# Mutating a minibinder against 6-carboxy-5,6,7,8-tetrahydropterin synthase

The target is bacterial 6-carboxy-5,6,7,8-tetrahydropterin synthase.

Target sequence: MAHRLASGASAKCATPHGHNEQVSVELEPKAPATLDGAKNMVAEFAAAKRRWHRWIDERVDHALQLGAEDPFLAVVRERFPEWNVMVTPGDPTTELLAVLFMAKCQAFLDAEGLPLRCRRVTLQETPTNAVVFEGDPREALPTGLDGWWWRADESIA

Starting binder: DAEFFEVSLDDDDGDDVIEVVASVDGVEVEVEYNPDDGDNYIRFKRTDPKGNTFTYILRLPPDEKITEEEVLEMAEELLQ

Folding the sequences together gives this model.
């Protein structure tokens, strides 16, 4: 099965490994599109792509990932307020991260008015292990759960 | 009450590809093992009743081989 990130529950797994080696997304039309989308939306697509890559590079890279209920979160916020912390709704497993990244990617697409859906997220966890999510984040996450993953901004908590 | 297991052998340009597909209670799983020297990987795919799919891809060391029985066992475990 997939390796999970250490949560601090055991000494062997206590060391945080909060890095994304590679994140890949695949997009598709939301519906049989009119073929004018690319002609009139090149700037919008470039903007969404730029915001996504910037968000990955500046906020997600080197982020420490902690579940919202992890006791260590309060310690980090009090003692190390300058640390870059991504807060996840549950243990930050590779599976959960893939779902959240799909939701975030979709938020950036929707903010530019693009008629595209993020249909697949691939997280290359290690050189030999990858996890791919295909589905609907609204169905994969608890109903009505709110968080940074629905917002088209730079937040990760 | 497990449904069908199918094992497919595809003799294509070398070693056989082993694939198991199974479903129980709307959960569908697929395990594919490709022992080709350049590919030597296992792909696990699990789709829930809502259609959400997780695929796990593991590249194995070149000298590690998986048997047909082992692939079937992985598929059974993934259904749980």

Every structure and every change in binding described here is a computer prediction, and none has been measured.

## 1. L58I

Would the binder be expected to bind better or worse after L58I? Better. Position 58 lies in the binder's fifth strand, which pairs with a target strand through backbone hydrogen bonds. Leucine and isoleucine both just graze target T128 and N129, so contacts do not explain the gain. Isoleucine branches at its beta carbon, a shape that favors strands and may steady this one. L58I enters the working design.

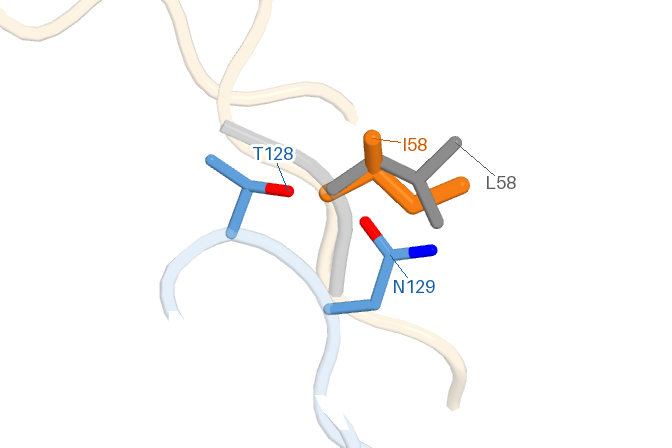
L58I beside target T128 and N129, with the old side chain gray, the new one orange and target residues blue. In every panel, a dashed line is a polar contact in that particular model; the text counts only contacts that most of the models share.

## 2. F54I

Would F54I make the binder better? Probably not; predicted binding looks unchanged. On the same strand, F54 rests against target E95, V99 and F133. The smaller isoleucine loses V99, while binder N52 gains contact with target G135 and a hydrogen bond to E139. These changes may cancel out. The working design keeps F54.

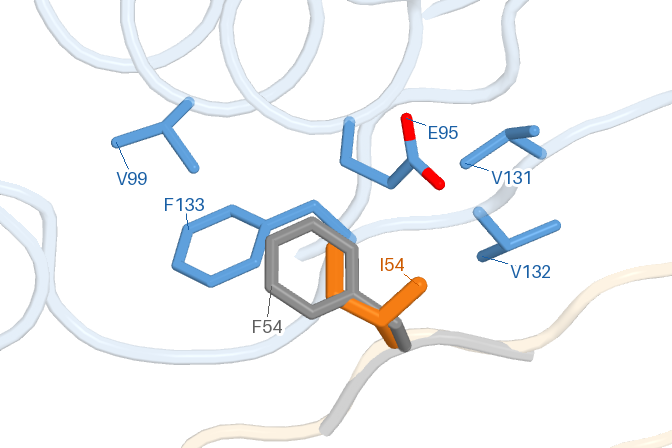
F54I with target E95, V99 and F133.

## 3. T53Q

Does T53Q leave the binder's affinity intact? No, predicted affinity drops. Both residues make the same backbone hydrogen bond to target E134, so no lost contact accounts for this. The longer, more flexible glutamine may support the strand less well than compact threonine. T53 stays.

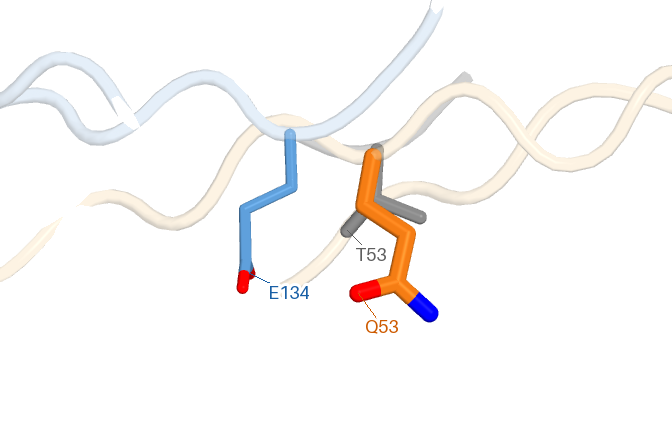
T53Q beside target E134.

## 4. K50M

How is predicted binding affected by K50M? It isn't, really. K50 sits in a binder loop and leans on target E139, as does methionine. Although the neighbor is acidic, lysine's positive charge seems to add little. The mutation is not kept.

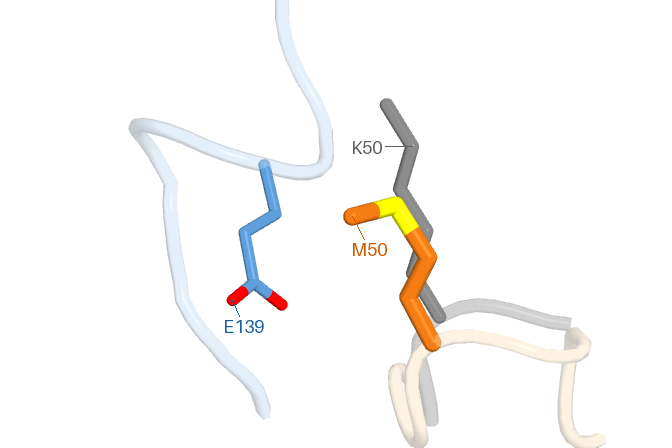
K50M beside target E139.

## 5. T53Y

Should binding be better or worse after T53Y? Far worse, apparently. Threonine's backbone pairs with target E134, but with tyrosine the binder can no longer be placed reliably on the target. Tyrosine is usually comfortable in strands, so its bulk is the likelier problem. The working design retains threonine.

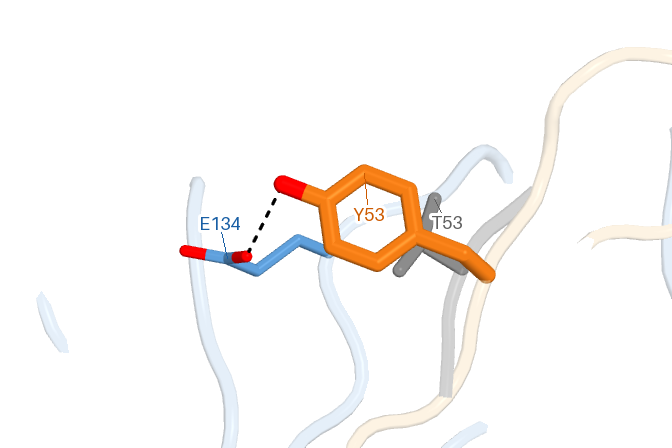
T53Y with target E134.

## 6. T53F

Would T53F improve the binder? Probably not; the prediction is far worse. Again, a well-defined pairing with target E134 gives way to an uncertain binding position. Phenylalanine lacks tyrosine's hydroxyl, so that group alone cannot explain the previous result. All three larger replacements suggest that position 53 needs a small side chain, and T53 remains.

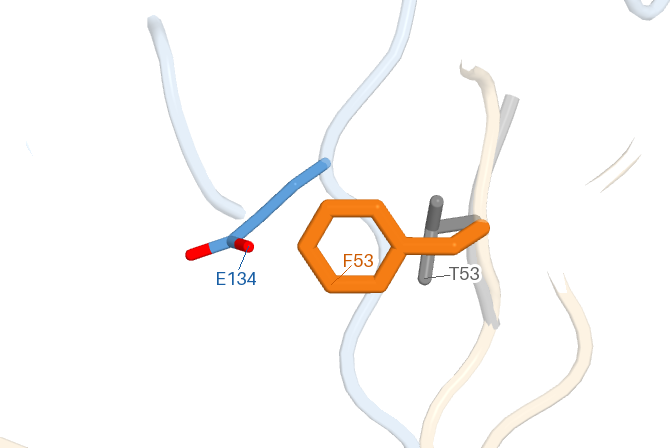
T53F with target E134.

## 7. N52F

Does affinity survive N52F? No, it is predicted to fall steeply. N52, at the start of the pairing strand, touches target F133 and hydrogen-bonds to the backbone of D136 in the following loop. Phenylalanine's side chain cannot make that bond, and the variant has no dependable docked arrangement. N52 may be an anchor for this end of the strand, and it stays.

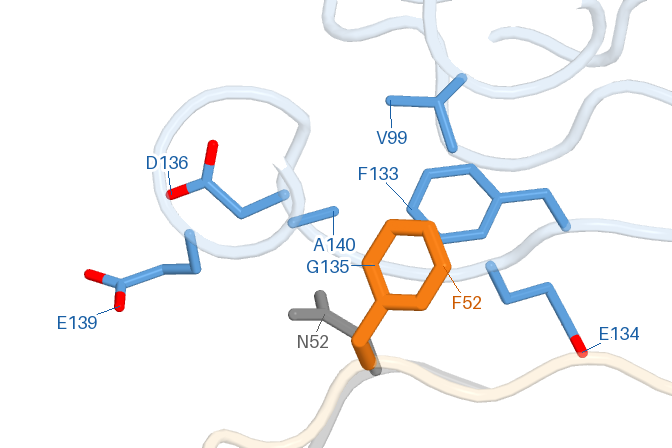
N52F laid onto the earlier design's pose, near target F133, G135, D136 and E139.

## 8. F54W and Y56F

How does modelled binding respond to F54W together with Y56F? Hardly at all. Tryptophan keeps F54's contacts with target E95, V99 and F133, reaches A140 and hydrogen-bonds to the E95 backbone. F56 still lies against target E95 and V131 but loses tyrosine's hydrogen bond to E95. Binder N52 also picks up target G135. Gains may offset the loss, though the two mutations cannot be judged separately. Neither is kept.

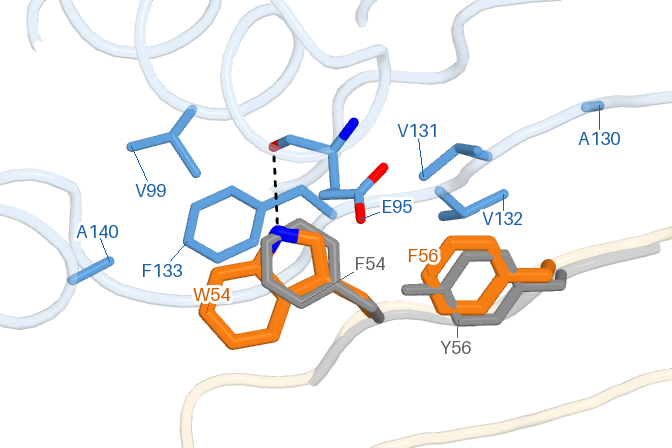
F54W and Y56F among target E95, V99, V131, F133 and A140.

## 9. T55R

Is the binder predicted to bind better or worse with T55R? Much worse. T55 pairs its backbone with target V132 in the middle of the strand, whereas the arginine variant finds no convincing placement. A long, charged side chain may fit poorly beside this hydrophobic valine, and threonine's preference for strands is lost too. T55 is retained.

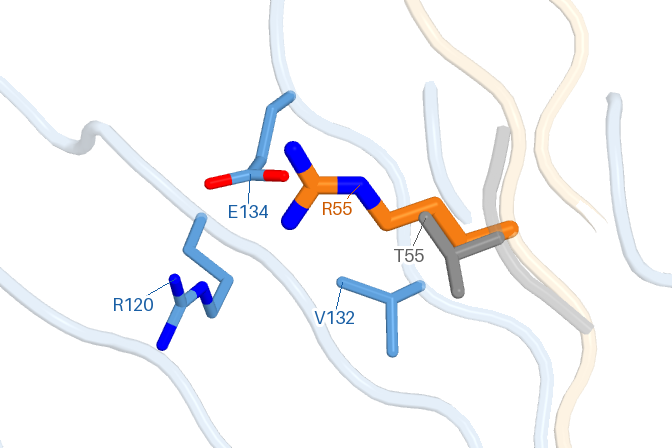
T55R laid onto the earlier design's pose, near target R120, V132 and E134.

## 10. N52L

Would N52L make a better binder? Probably not; it looks far worse in the model. The contacts with target F133 and D136 vanish as the binder adopts a different pose, with L52 against target H53. Leucine is close to asparagine in size, which suggests that the polar amide matters as well as the fit. The variant is set aside.

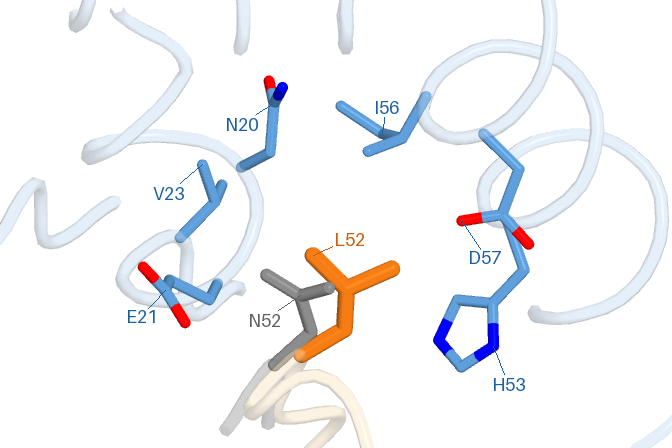
N52L with the old binder laid onto the new pose, near target H53, I56 and D57.

## 11. I57R

Does I57R preserve affinity? No, computed affinity declines. The backbone hydrogen bond from position 57 to target A130 persists, so the contacts offer no explanation. As at position 55, arginine replaces a beta-branched residue, which may make the strand less stable. I57 stays.

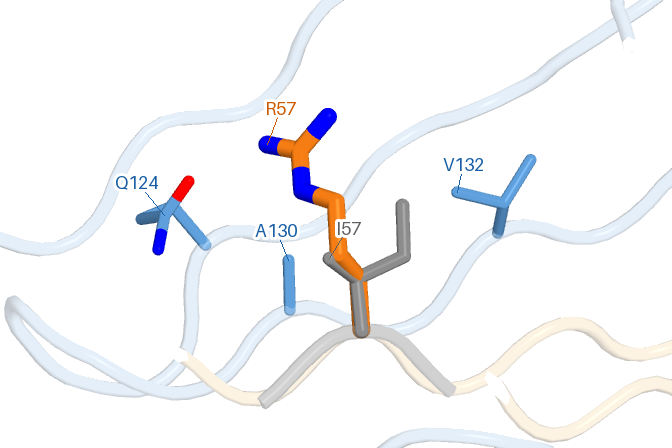
I57R near target Q124, A130 and V132.

## 12. E19L and F54I

What do E19L and F54I together do to predicted binding? Very little. Position 19, in the binder's second strand, has no lasting contact with the target as either residue. I54 again gives up target V99 while binder N52 gains G135 and E139. This matches F54I alone, so E19L appears to add nothing. The working design is unchanged.

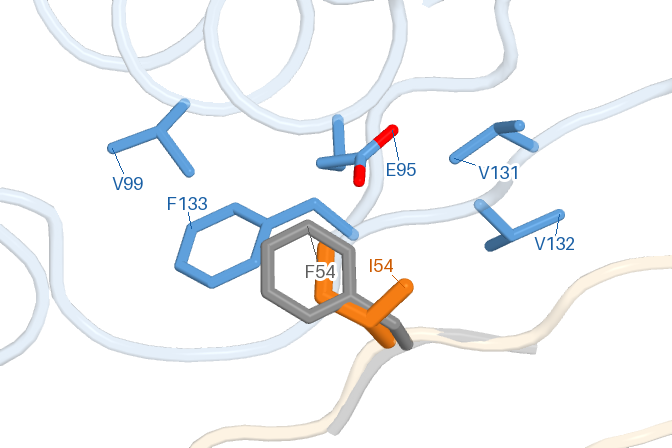
F54I with target E95, V99 and F133.

## 13. R59G

Would binding be stronger or weaker after R59G? Neither, it should be similar. R59, at the far end of the pairing strand, rests on target T128 and bonds to it backbone to backbone. Glycine loses the packing but keeps the bond, and its backbone also hydrogen-bonds to target N129. Binder Y41 now touches T128, perhaps compensating for the missing side chain. R59 remains.

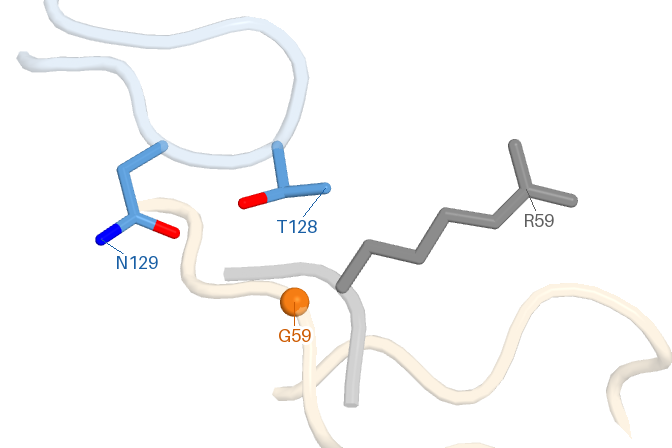
R59G beside target T128 and N129.

## 14. N52E

Would N52E help the binder? Probably not; predicted binding is far poorer. The links to target F133 and D136 are lost, and the binder shifts to another pose, where E52 lies near the like charges of target D57 and D61. Glutamate is polar, but its charged side chain cannot donate a hydrogen bond. Phenylalanine and leucine share that inability, pointing to asparagine's donor group as the important feature. N52 is kept.

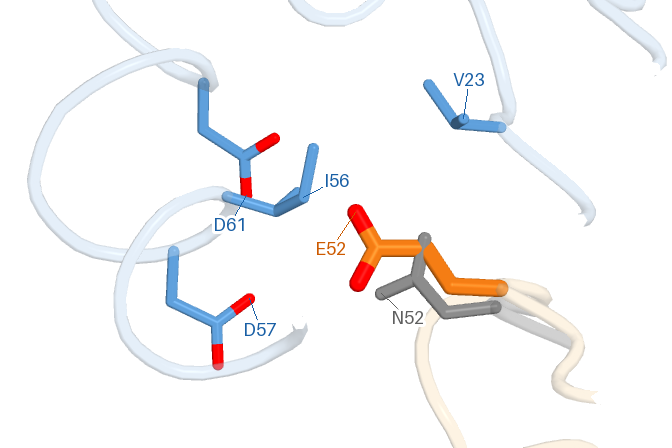
N52E with the old binder laid onto the new pose, near target D57 and D61.

## 15. Y56R

Does Y56R leave affinity where it was? No, predicted affinity actually increases. Y56 hydrogen-bonds to target E95 and packs against E95 and V131. Arginine keeps the V131 contact, forms salt bridges with target E95 and E125, and hydrogen-bonds to N129. Its long stem can cover the valine while its positive tip reaches the glutamates, which likely explains the gain. Y56R joins L58I in the working design.

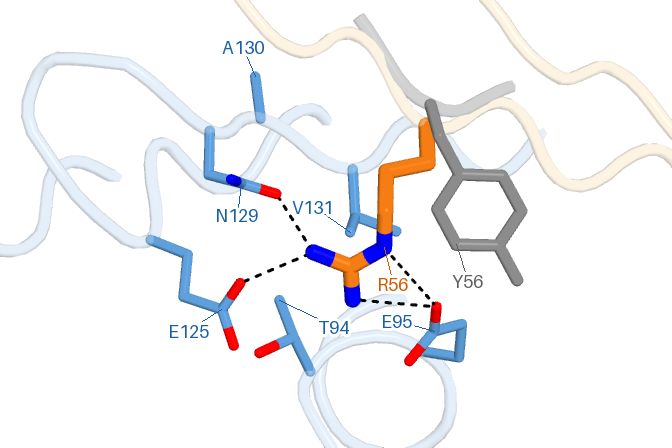
Y56R among target E95, E125, N129 and V131.

## 16. R59S

How is binding expected to change with R59S? For the worse. Serine keeps both the backbone bond and the packing with target T128, so the contacts leave the decline unexplained. Glycine was tolerated here, albeit before Y56R, so a simple need for arginine's length or charge is doubtful. R59 stays.

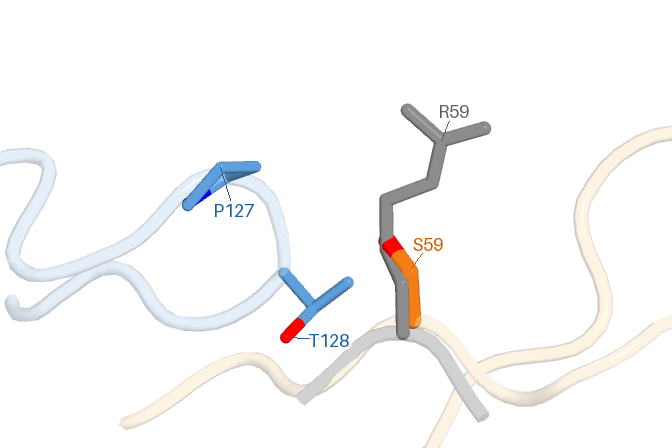
R59S beside target P127 and T128.

## 17. F54I and L78Y

Should the binder do better or worse with F54I and L78Y together? Better, by the prediction. I54 holds target E95 and F133 but releases V99. Binder N52 leaves target F133 and gains contact with G135 and a hydrogen bond to E139. Position 78, in the binder's helix, makes no consistent target contact before or after. F54I was neutral earlier, but that was without R56, so the gain could come from either mutation or their combination. Both enter the working design.

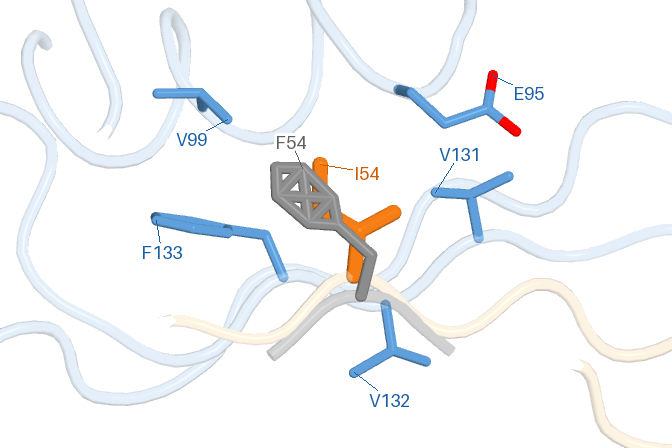
F54I with target E95, V99 and F133.

## 18. I58S

Would I58S make the binder better? Probably not; modelled binding looks worse. I58 now packs against target N129. Serine hydrogen-bonds to N129 instead, while binder R56 loses its own bond to that residue and binder N52 regains target F133. The new hydrogen bond may merely replace an existing one, at the cost of isoleucine's packing and strand preference. I58 is retained.

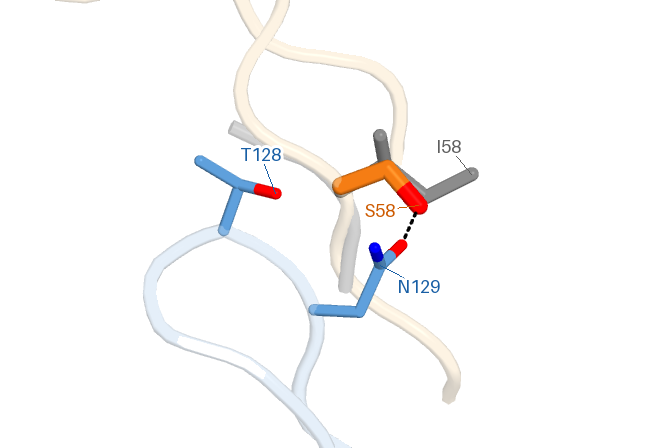
I58S beside target T128 and N129.

## The final design

The best design carries F54I, Y56R, L58I and L78Y. It is predicted to bind far better than the starting binder, with a confidently modelled interface.

Final binder: DAEFFEVSLDDDDGDDVIEVVASVDGVEVEVEYNPDDGDNYIRFKRTDPKGNTITRIIRLPPDEKITEEEVLEMAEEYLQ

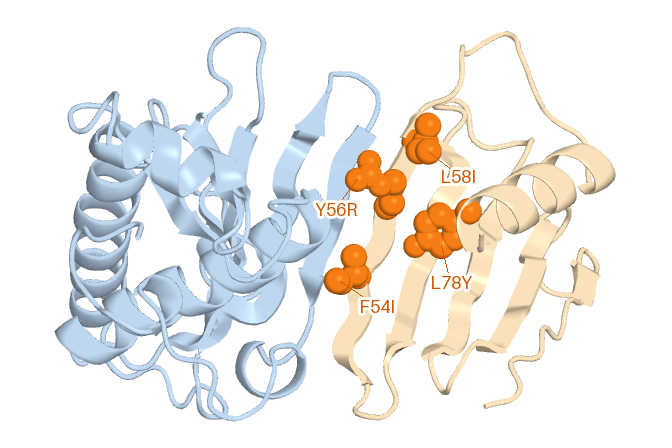
The final complex, with the target pale blue, the binder pale orange and side chains that differ from the start as orange spheres.

## What this target wants

The predictions favor a binder strand that pairs along the target from T128 to E134. Binder positions 53, 55, 57 and 59 supply the backbone hydrogen bonds, to target E134, V132, A130 and T128 respectively. Compact, beta-branched residues are preferred at the first three: threonine at 53 and 55, and isoleucine at 57. Position 59 is less clear, accepting arginine or glycine but faring worse with serine.

The alternating positions provide most of the side-chain contacts. Binder position 52 favors asparagine, which bonds to the target's D136 backbone and to E139. Position 54 accepts hydrophobic residues of several sizes against target E95 and F133. Position 56 favors arginine, reaching target E95 and E125, and position 58 favors isoleucine beside target N129.

The predictions argue against replacing binder N52 with a hydrophobic or acidic residue, enlarging T53, or putting serine at 58. They also discourage arginine at 55 or 57: on this strand, added positive charge is favored at 56, where it finds acidic partners.